Side-chain replacements in a minibinder designed against Mediator subunit 6

The target was Mediator of RNA polymerase II transcription subunit 6, modelled with the sequence: MAAVDIRDNLLGISWVDSSWIPILNSGSVLDYFSERSNPFYDRTCNNEVVKMQRLTLEHLNQMVGVEYILLHAQEPILFIIRKQQRQSPTQVIPLADYYIIAGVIYQAPDLGSVINSRVVSVLTFFKH

The starting minibinder had the sequence: GRIIRLKREQREIIAIIAGGESQSREELERLYAYVEERLRSASPEDAEVYRNLLAALRAILSQ

The predicted pose of the binder on its target:
């Protein structure tokens, strides 16, 4: 658990809980993402506050802080969740995107951080 | 739940998939073919990752 360096190692891992795979859909995927063993989930986020107080996700826009939203869904295979810092009902700062693919969660890297030599190598092959 | 460790090439492929708005359909189709080839020679561990990445590409390309 503590072996993961938050700056680099989250990009080097994925996470899955197979018991959820048969029940994943647009209505359940944020609950899945909130699993306590999911290393991408910040348990201090406002989604936890909303859940513990039995409020709806619409309440997130009334709160300041870290939240997760369902950005895109292509059921049953692909979901994209965005981690963002909310400043007001209309102002957010995106922090990270997560791809959930057949239940497996990956952090999408920032293109700037991925421009190192190895990304250039794959892009060079791909472009030709 | 379990953690799966990713190789650098696999992270690079995820980066291309995540930048999908900036990639043409033809580029994503070429990536699909590339990942299919990688899958053919992959260890069992890597094969799980490559099959999953192919599933993502199929979903995107089917839109």
């Amino acid at each position: 658990m503590a072996a993961v360096d938050i700056r680099d190692n989250l990009l080097g891992i994925s996470w899955v809980d197979s018991s959820w795979i048969p029940i994943l859909n647009s209505g359940s995927v944020l609950d899945y993402f909130s699993e306590r063993s999911n290393p991408f989930y910040d348990r201090t986020c406002n989604n936890e506050v909303v859940k513990m107080q039995r409020l709806t996700l619409e309440h997130l826009n009334q709160m300041v802080g870290v939240e997760y939203i369902l950005l895109h869904a292509q059921e049953p295979i692909l979901f994209i969740i965005r981690k963002q810092q909310r400043q007001s009902p209309t102002q957010v700062i995106p922090l990270a995107d997560y791809y959930i693919i057949a239940g497996v969660i990956y952090q999408a890297p920032d293109l700037g951080s991925v421009i190192n030599s190895r990304v250039v190598s794959v892009l060079t092959f791909f472009k030709h | 739940g379990r953690i799966i460790r990713l190789k650098r090439e696999q992270r690079e492929i995820i980066a291309i998939i995540a930048g999908g708005e900036s990639q043409s359909r033809e580029e994503l189709e070429r990536l699909y073919a590339y990942v299919e080839e990688r899958l053919r020679s992959a260890s069992p561990e890597d094969a799980e990752v490559y099959r999953n990445l192919l599933a993502a590409l199929r979903a995107i390309l089917s839109q």

All structures and changes in binding were predicted computationally, and none was confirmed by measurement.

The first design, Asn52Met in the binder's third helix, ranked far worse than the starting sequence. Asn52 had hydrogen-bonded to the target's Ile101 backbone and Tyr106, while resting against both residues and Val104. Methionine lacks the amide that made these bonds, which may explain why no reliable bound arrangement emerged.

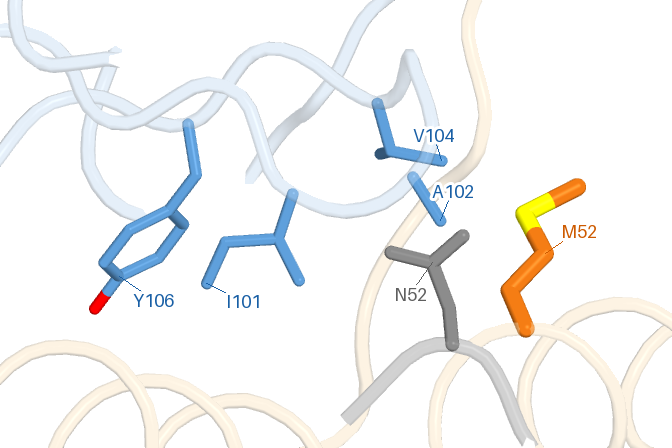
Asn52Met is shown with the old side chain in gray, the new one in orange, and target residues Ile101, Ala102, Val104 and Tyr106 in blue. Dashes in these pictures mark polar contacts in a single prediction; a bond that most other predictions lack is treated as absent in the text.

Arg11Phe, in the first helix, was predicted to weaken binding. The ring kept arginine's contact with the target's Leu11 and also reached Pro109. Other contacts appeared elsewhere, although binder Asn52 left target Val104. The added nonpolar contact brought no net benefit, for reasons the structure did not make clear.

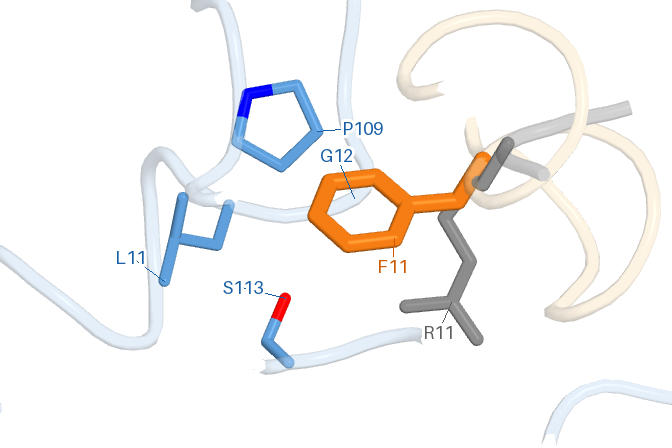
Arg11Phe is shown beside target Leu11, Gly12, Pro109 and Ser113.

For Ile4Asn, in the binder's first strand, the predicted effect was strongly negative. Ile4 had paired with the target's Ser14 through a backbone hydrogen bond, and the variant could not be placed with confidence. Asparagine has the same backbone groups but favors strands less than isoleucine does, so it may have destabilized the pairing segment.

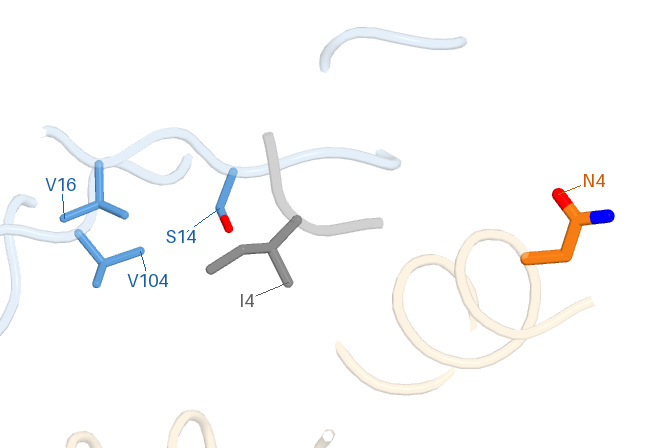
Ile4Asn is laid onto the earlier design's pose, near target Ser14, Val16 and Val104.

With Ala15Ile, the binder was much less likely to bind, by the model. Ala15, in the first helix, had fitted against the target's Pro109 and Val114, and its replacement left no dependable model of the complex. A larger, branched side chain may have crowded this close approach.

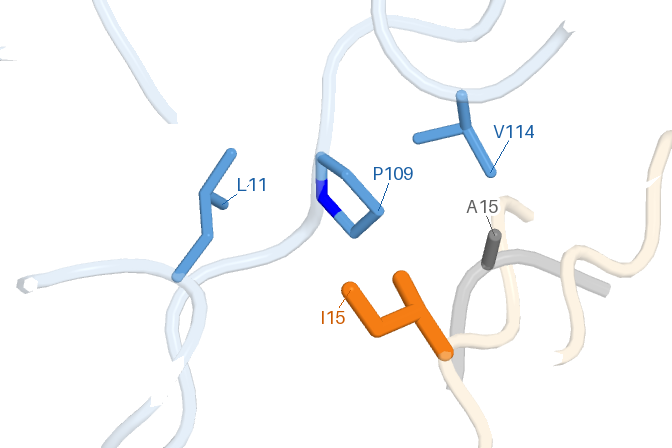
Ala15Ile is laid onto the earlier design's pose, near target Leu11, Pro109 and Val114.

Ala56Glu, in the third helix, ranked far worse. Glutamate touched the target's Ile101 as alanine had, but the binder shifted and its Asn52 lost contact with target Val104. A long, charged side chain was probably hard to accommodate against this hydrophobic residue.

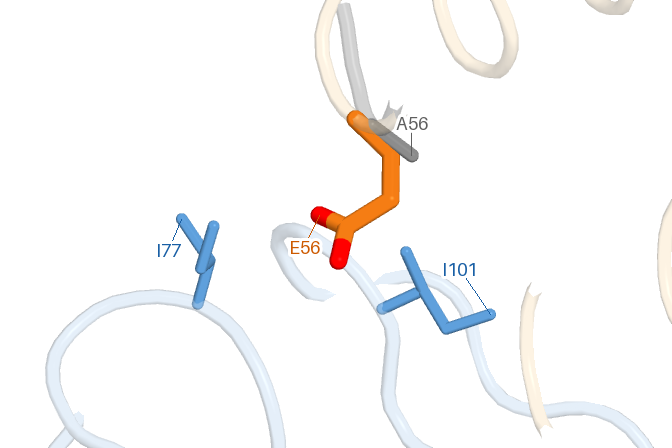
Ala56Glu is shown near target Ile77 and Ile101, with the old binder laid onto the new pose.

Leu6Lys, in the loop after the first strand, was predicted to weaken binding greatly. Leu6 had made a backbone hydrogen bond to the target's Gly12 and lain against Gly12, Ile13 and Tyr106. Lysine kept that bond and added others to the backbone of target Leu11 and Ile13, but no longer packed against Ile13. The new bonds may not have repaid the cost of partly burying a charge.

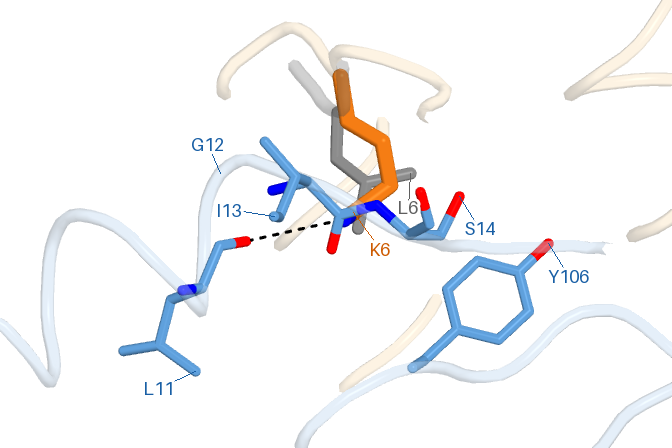
Leu6Lys is shown among target Leu11, Gly12, Ile13, Ser14 and Tyr106.

The Ala15Met design was predicted to bind more weakly. Methionine met the same target residues as alanine, Pro109 and Val114, so its extra length found no new partner. Together with the larger penalty for isoleucine, this suggested a tight space that tolerated a flexible chain better than a branched one.

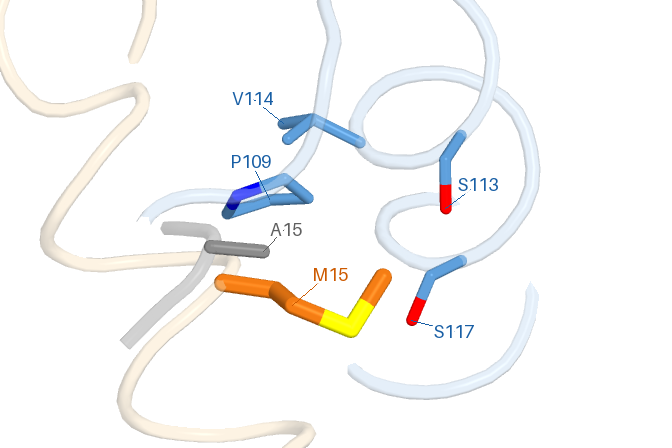
Ala15Met is shown beside target Pro109, Ser113, Val114 and Ser117.

Asn52Val had a large negative predicted effect. The binder moved, and valine touched only the target's Ile101, giving up asparagine's hydrogen bonds and its contacts with Val104 and Tyr106. As with methionine, a nonpolar side chain apparently could not stand in for the amide, despite the hydrophobic surroundings.

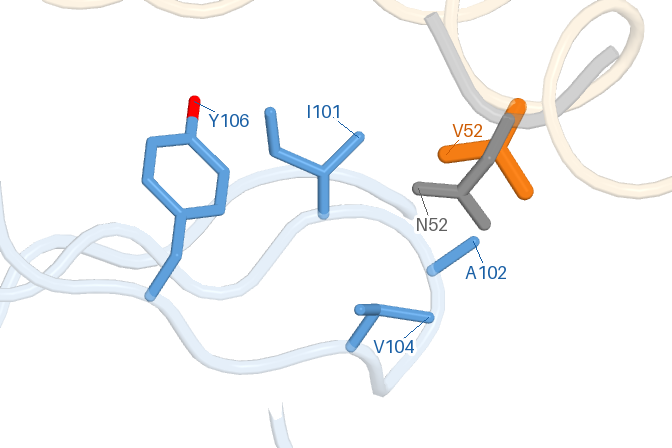
Asn52Val is shown near target Ile101, Ala102, Val104 and Tyr106.

Ile3Asn, in the first strand, made binding much less likely, by the model. Ile3 had lain against the target's Ile13, whereas asparagine only grazed Ser14 and Trp15. Binder Ile4 gained a hydrogen bond to target Ser14, but Asn52 lost its contact with target Val104. The loss of hydrophobic packing, perhaps with a less stable strand, was a plausible cause.

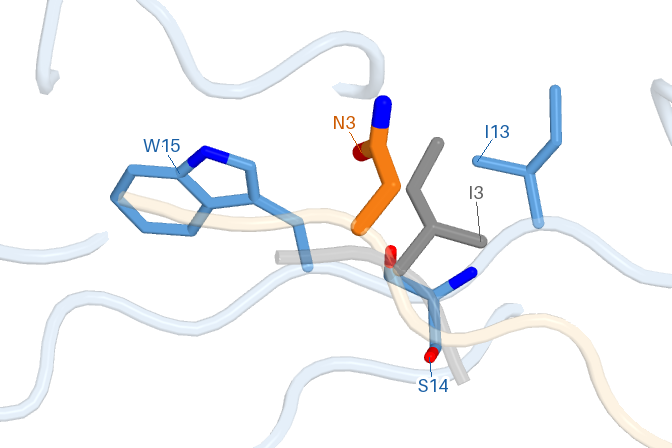
Ile3Asn is shown alongside target Ile13, Ser14 and Trp15.

Ala59Leu, near the end of the third helix, ranked worse. The backbone of Ala59 had hydrogen-bonded to the target's Gln74. Leucine lost that bond and instead leaned on Gln74 and Ile77, packing that seemingly did not make up the difference.

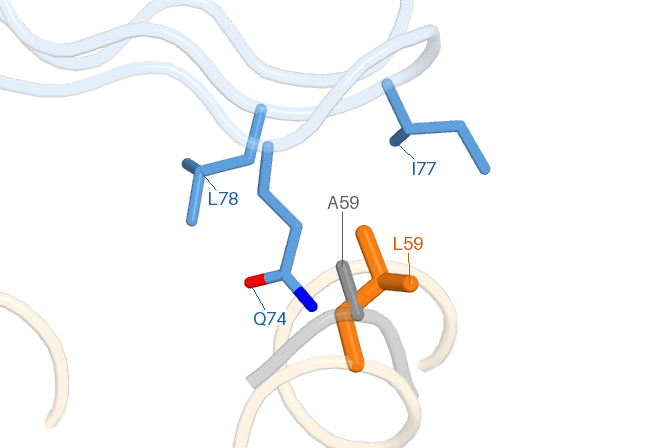
Ala59Leu is shown near target Gln74, Ile77 and Leu78.

The model rated Ala56Asp as less likely to bind. Aspartate retained the contact with the target's Ile101 and also reached Tyr106, forming a hydrogen bond. However, the binder shifted, and its Leu6 lost contact with target Tyr106, its Asn52 with Val104, and its Ala18 the backbone hydrogen bond to Tyr99. The local gain appeared to come at the expense of the wider fit.

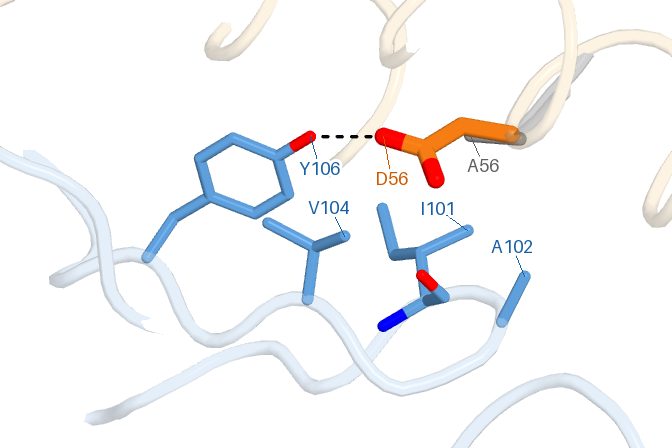
Ala56Asp is shown near target Ile101, Ala102, Val104 and Tyr106, with the old binder laid onto the new pose.

Asn52Glu was predicted to weaken binding. Glutamate merely brushed the target's Val104 and reproduced none of asparagine's hydrogen bonds, while binder Ala18 lost its bond to target Tyr99. Polarity alone was therefore insufficient. The position probably depended on asparagine's short reach and its ability both to donate and to accept hydrogen bonds.

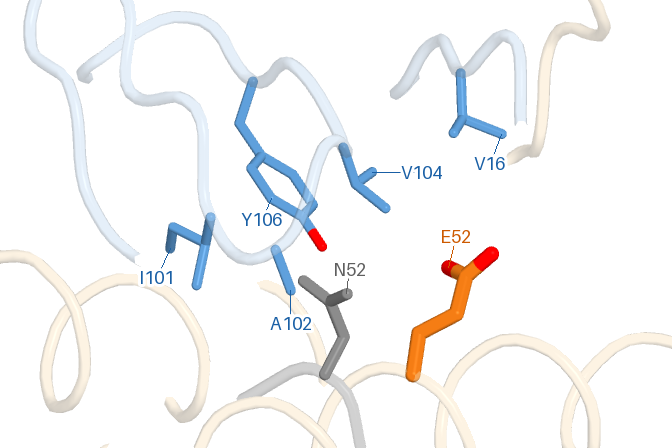
Asn52Glu is shown with target Val16, Ile101, Ala102, Val104 and Tyr106.

Arg2Lys, in the first strand, ranked about the same as the running best, still the starting sequence, and was not retained. Lysine preserved the backbone hydrogen bond to the target's Val16 but not the packing against it, and binder Ala18 again lost its bond to target Tyr99. The backbone pairing seemed to matter more here than the choice of basic side chain.

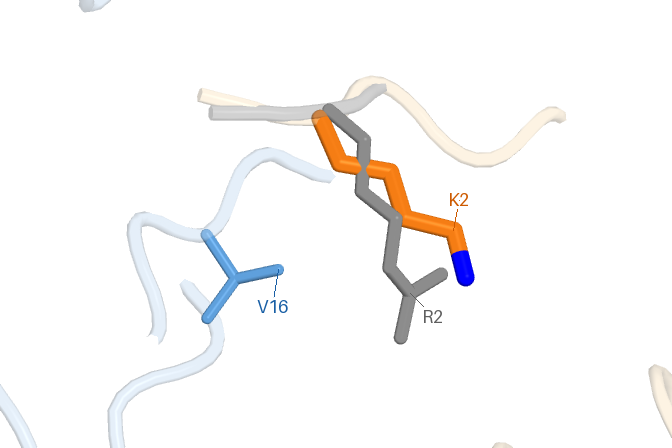
Arg2Lys is shown next to target Val16.

For Ala56Val, the predicted effect was negative. Valine added the target's Leu78 to the existing Ile101 contact, and binder Ala55 reached target Ile77, but Asn52 parted from target Val104. Because both acidic replacements had also ranked worse and broken that contact, size probably limited this position as well as charge.

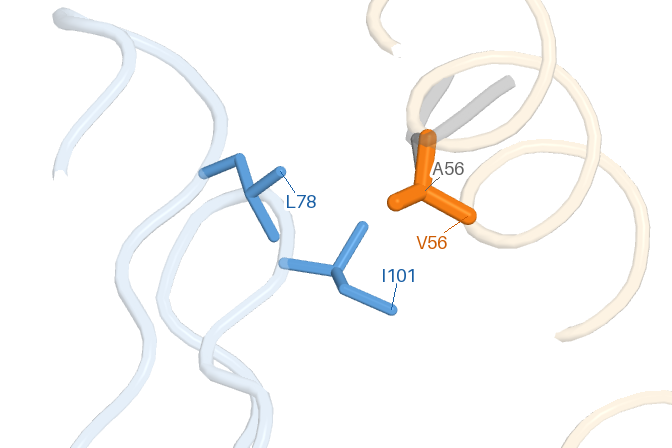
Ala56Val is shown beside target Leu78 and Ile101.

The Ala59Phe design was predicted to bind more tightly and became the running best. Alanine's backbone hydrogen bond to the target's Gln74 disappeared, as did the bond from binder Gln63 to the same residue. In return, the ring lay against target Gln74, Ile77 and Leu78. Leucine had not reached Leu78, so the broader aromatic surface may have covered enough of this patch to outweigh the lost bonds.

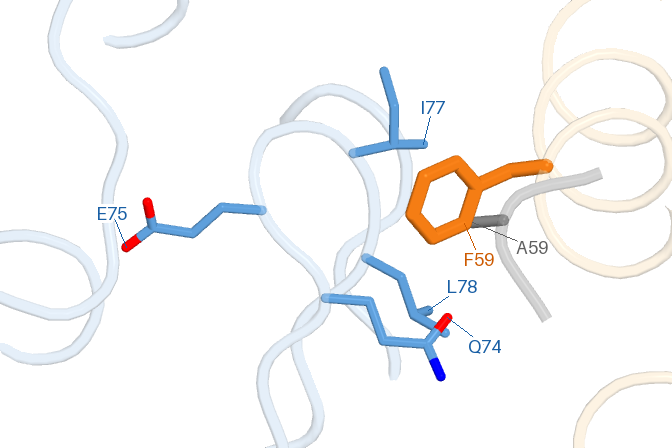
Ala59Phe is shown near target Gln74, Glu75, Ile77 and Leu78.

Leu6Val, added to the Phe59 design, ranked better and became the new running best. Valine kept leucine's backbone bond to the target's Gly12 and its packing against Gly12, Ile13, Ser14 and Tyr106. The binder shifted, bringing its Glu9 and Glu12 against target Phe125 and adding a hydrogen bond from its Ile4 to target Ser14. Meanwhile, binder Ala15, Ala18 and Asn52 lost, respectively, the Pro109 contact, the Tyr99 bond and the Ile101 packing. Unlike lysine, valine kept the site nonpolar, and its smaller size may have let the binder settle differently, although the local contacts did not explain the gain.

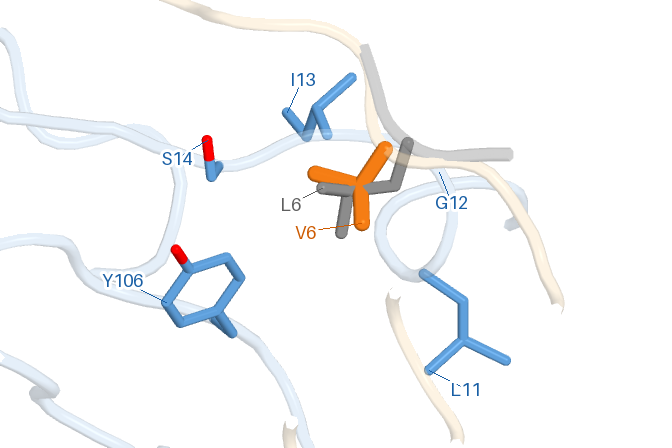
Leu6Val is shown among target Leu11, Gly12, Ile13, Ser14 and Tyr106.

The best design overall carried Leu6Val and Ala59Phe, ranked far better than the start, and had a confidently predicted interface. Its sequence was: GRIIRVKREQREIIAIIAGGESQSREELERLYAYVEERLRSASPEDAEVYRNLLAALRFILSQ

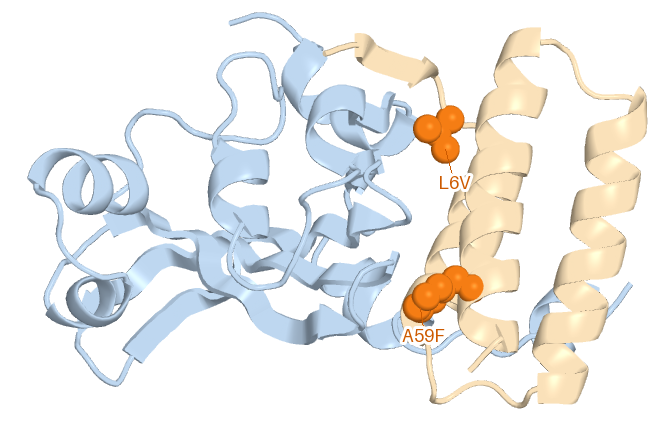
The final complex is shown with the target in pale blue, the binder in pale orange, and the side chains that differ from the start as orange spheres.

Taken together, the predictions favored a binder whose residues 2, 4 and 6 paired through the backbone with the target's Val16, Ser14 and Gly12. They favored isoleucine over asparagine at binder positions 3 and 4, and a compact nonpolar residue rather than lysine at position 6, while position 2 accepted either arginine or lysine. Asn52, hydrogen-bonded to the target's Ile101 backbone and Tyr106, outranked every substitute. Position 59 did best with an aromatic ring, which ended up against target Pro76 and Ile77. The final model also placed binder Ile16, Leu31 and Tyr34 against target Phe125, and Ile14 against Tyr99, Ile101 and Tyr106, although these positions were not varied.

The predictions disfavored enlarging binder Ala15 or Ala56, placing an acid at position 56, and exchanging Arg11 for phenylalanine. Added contacts were often accompanied by a worse rank, so the model appeared to reward them only when they suited the fit of the whole interface.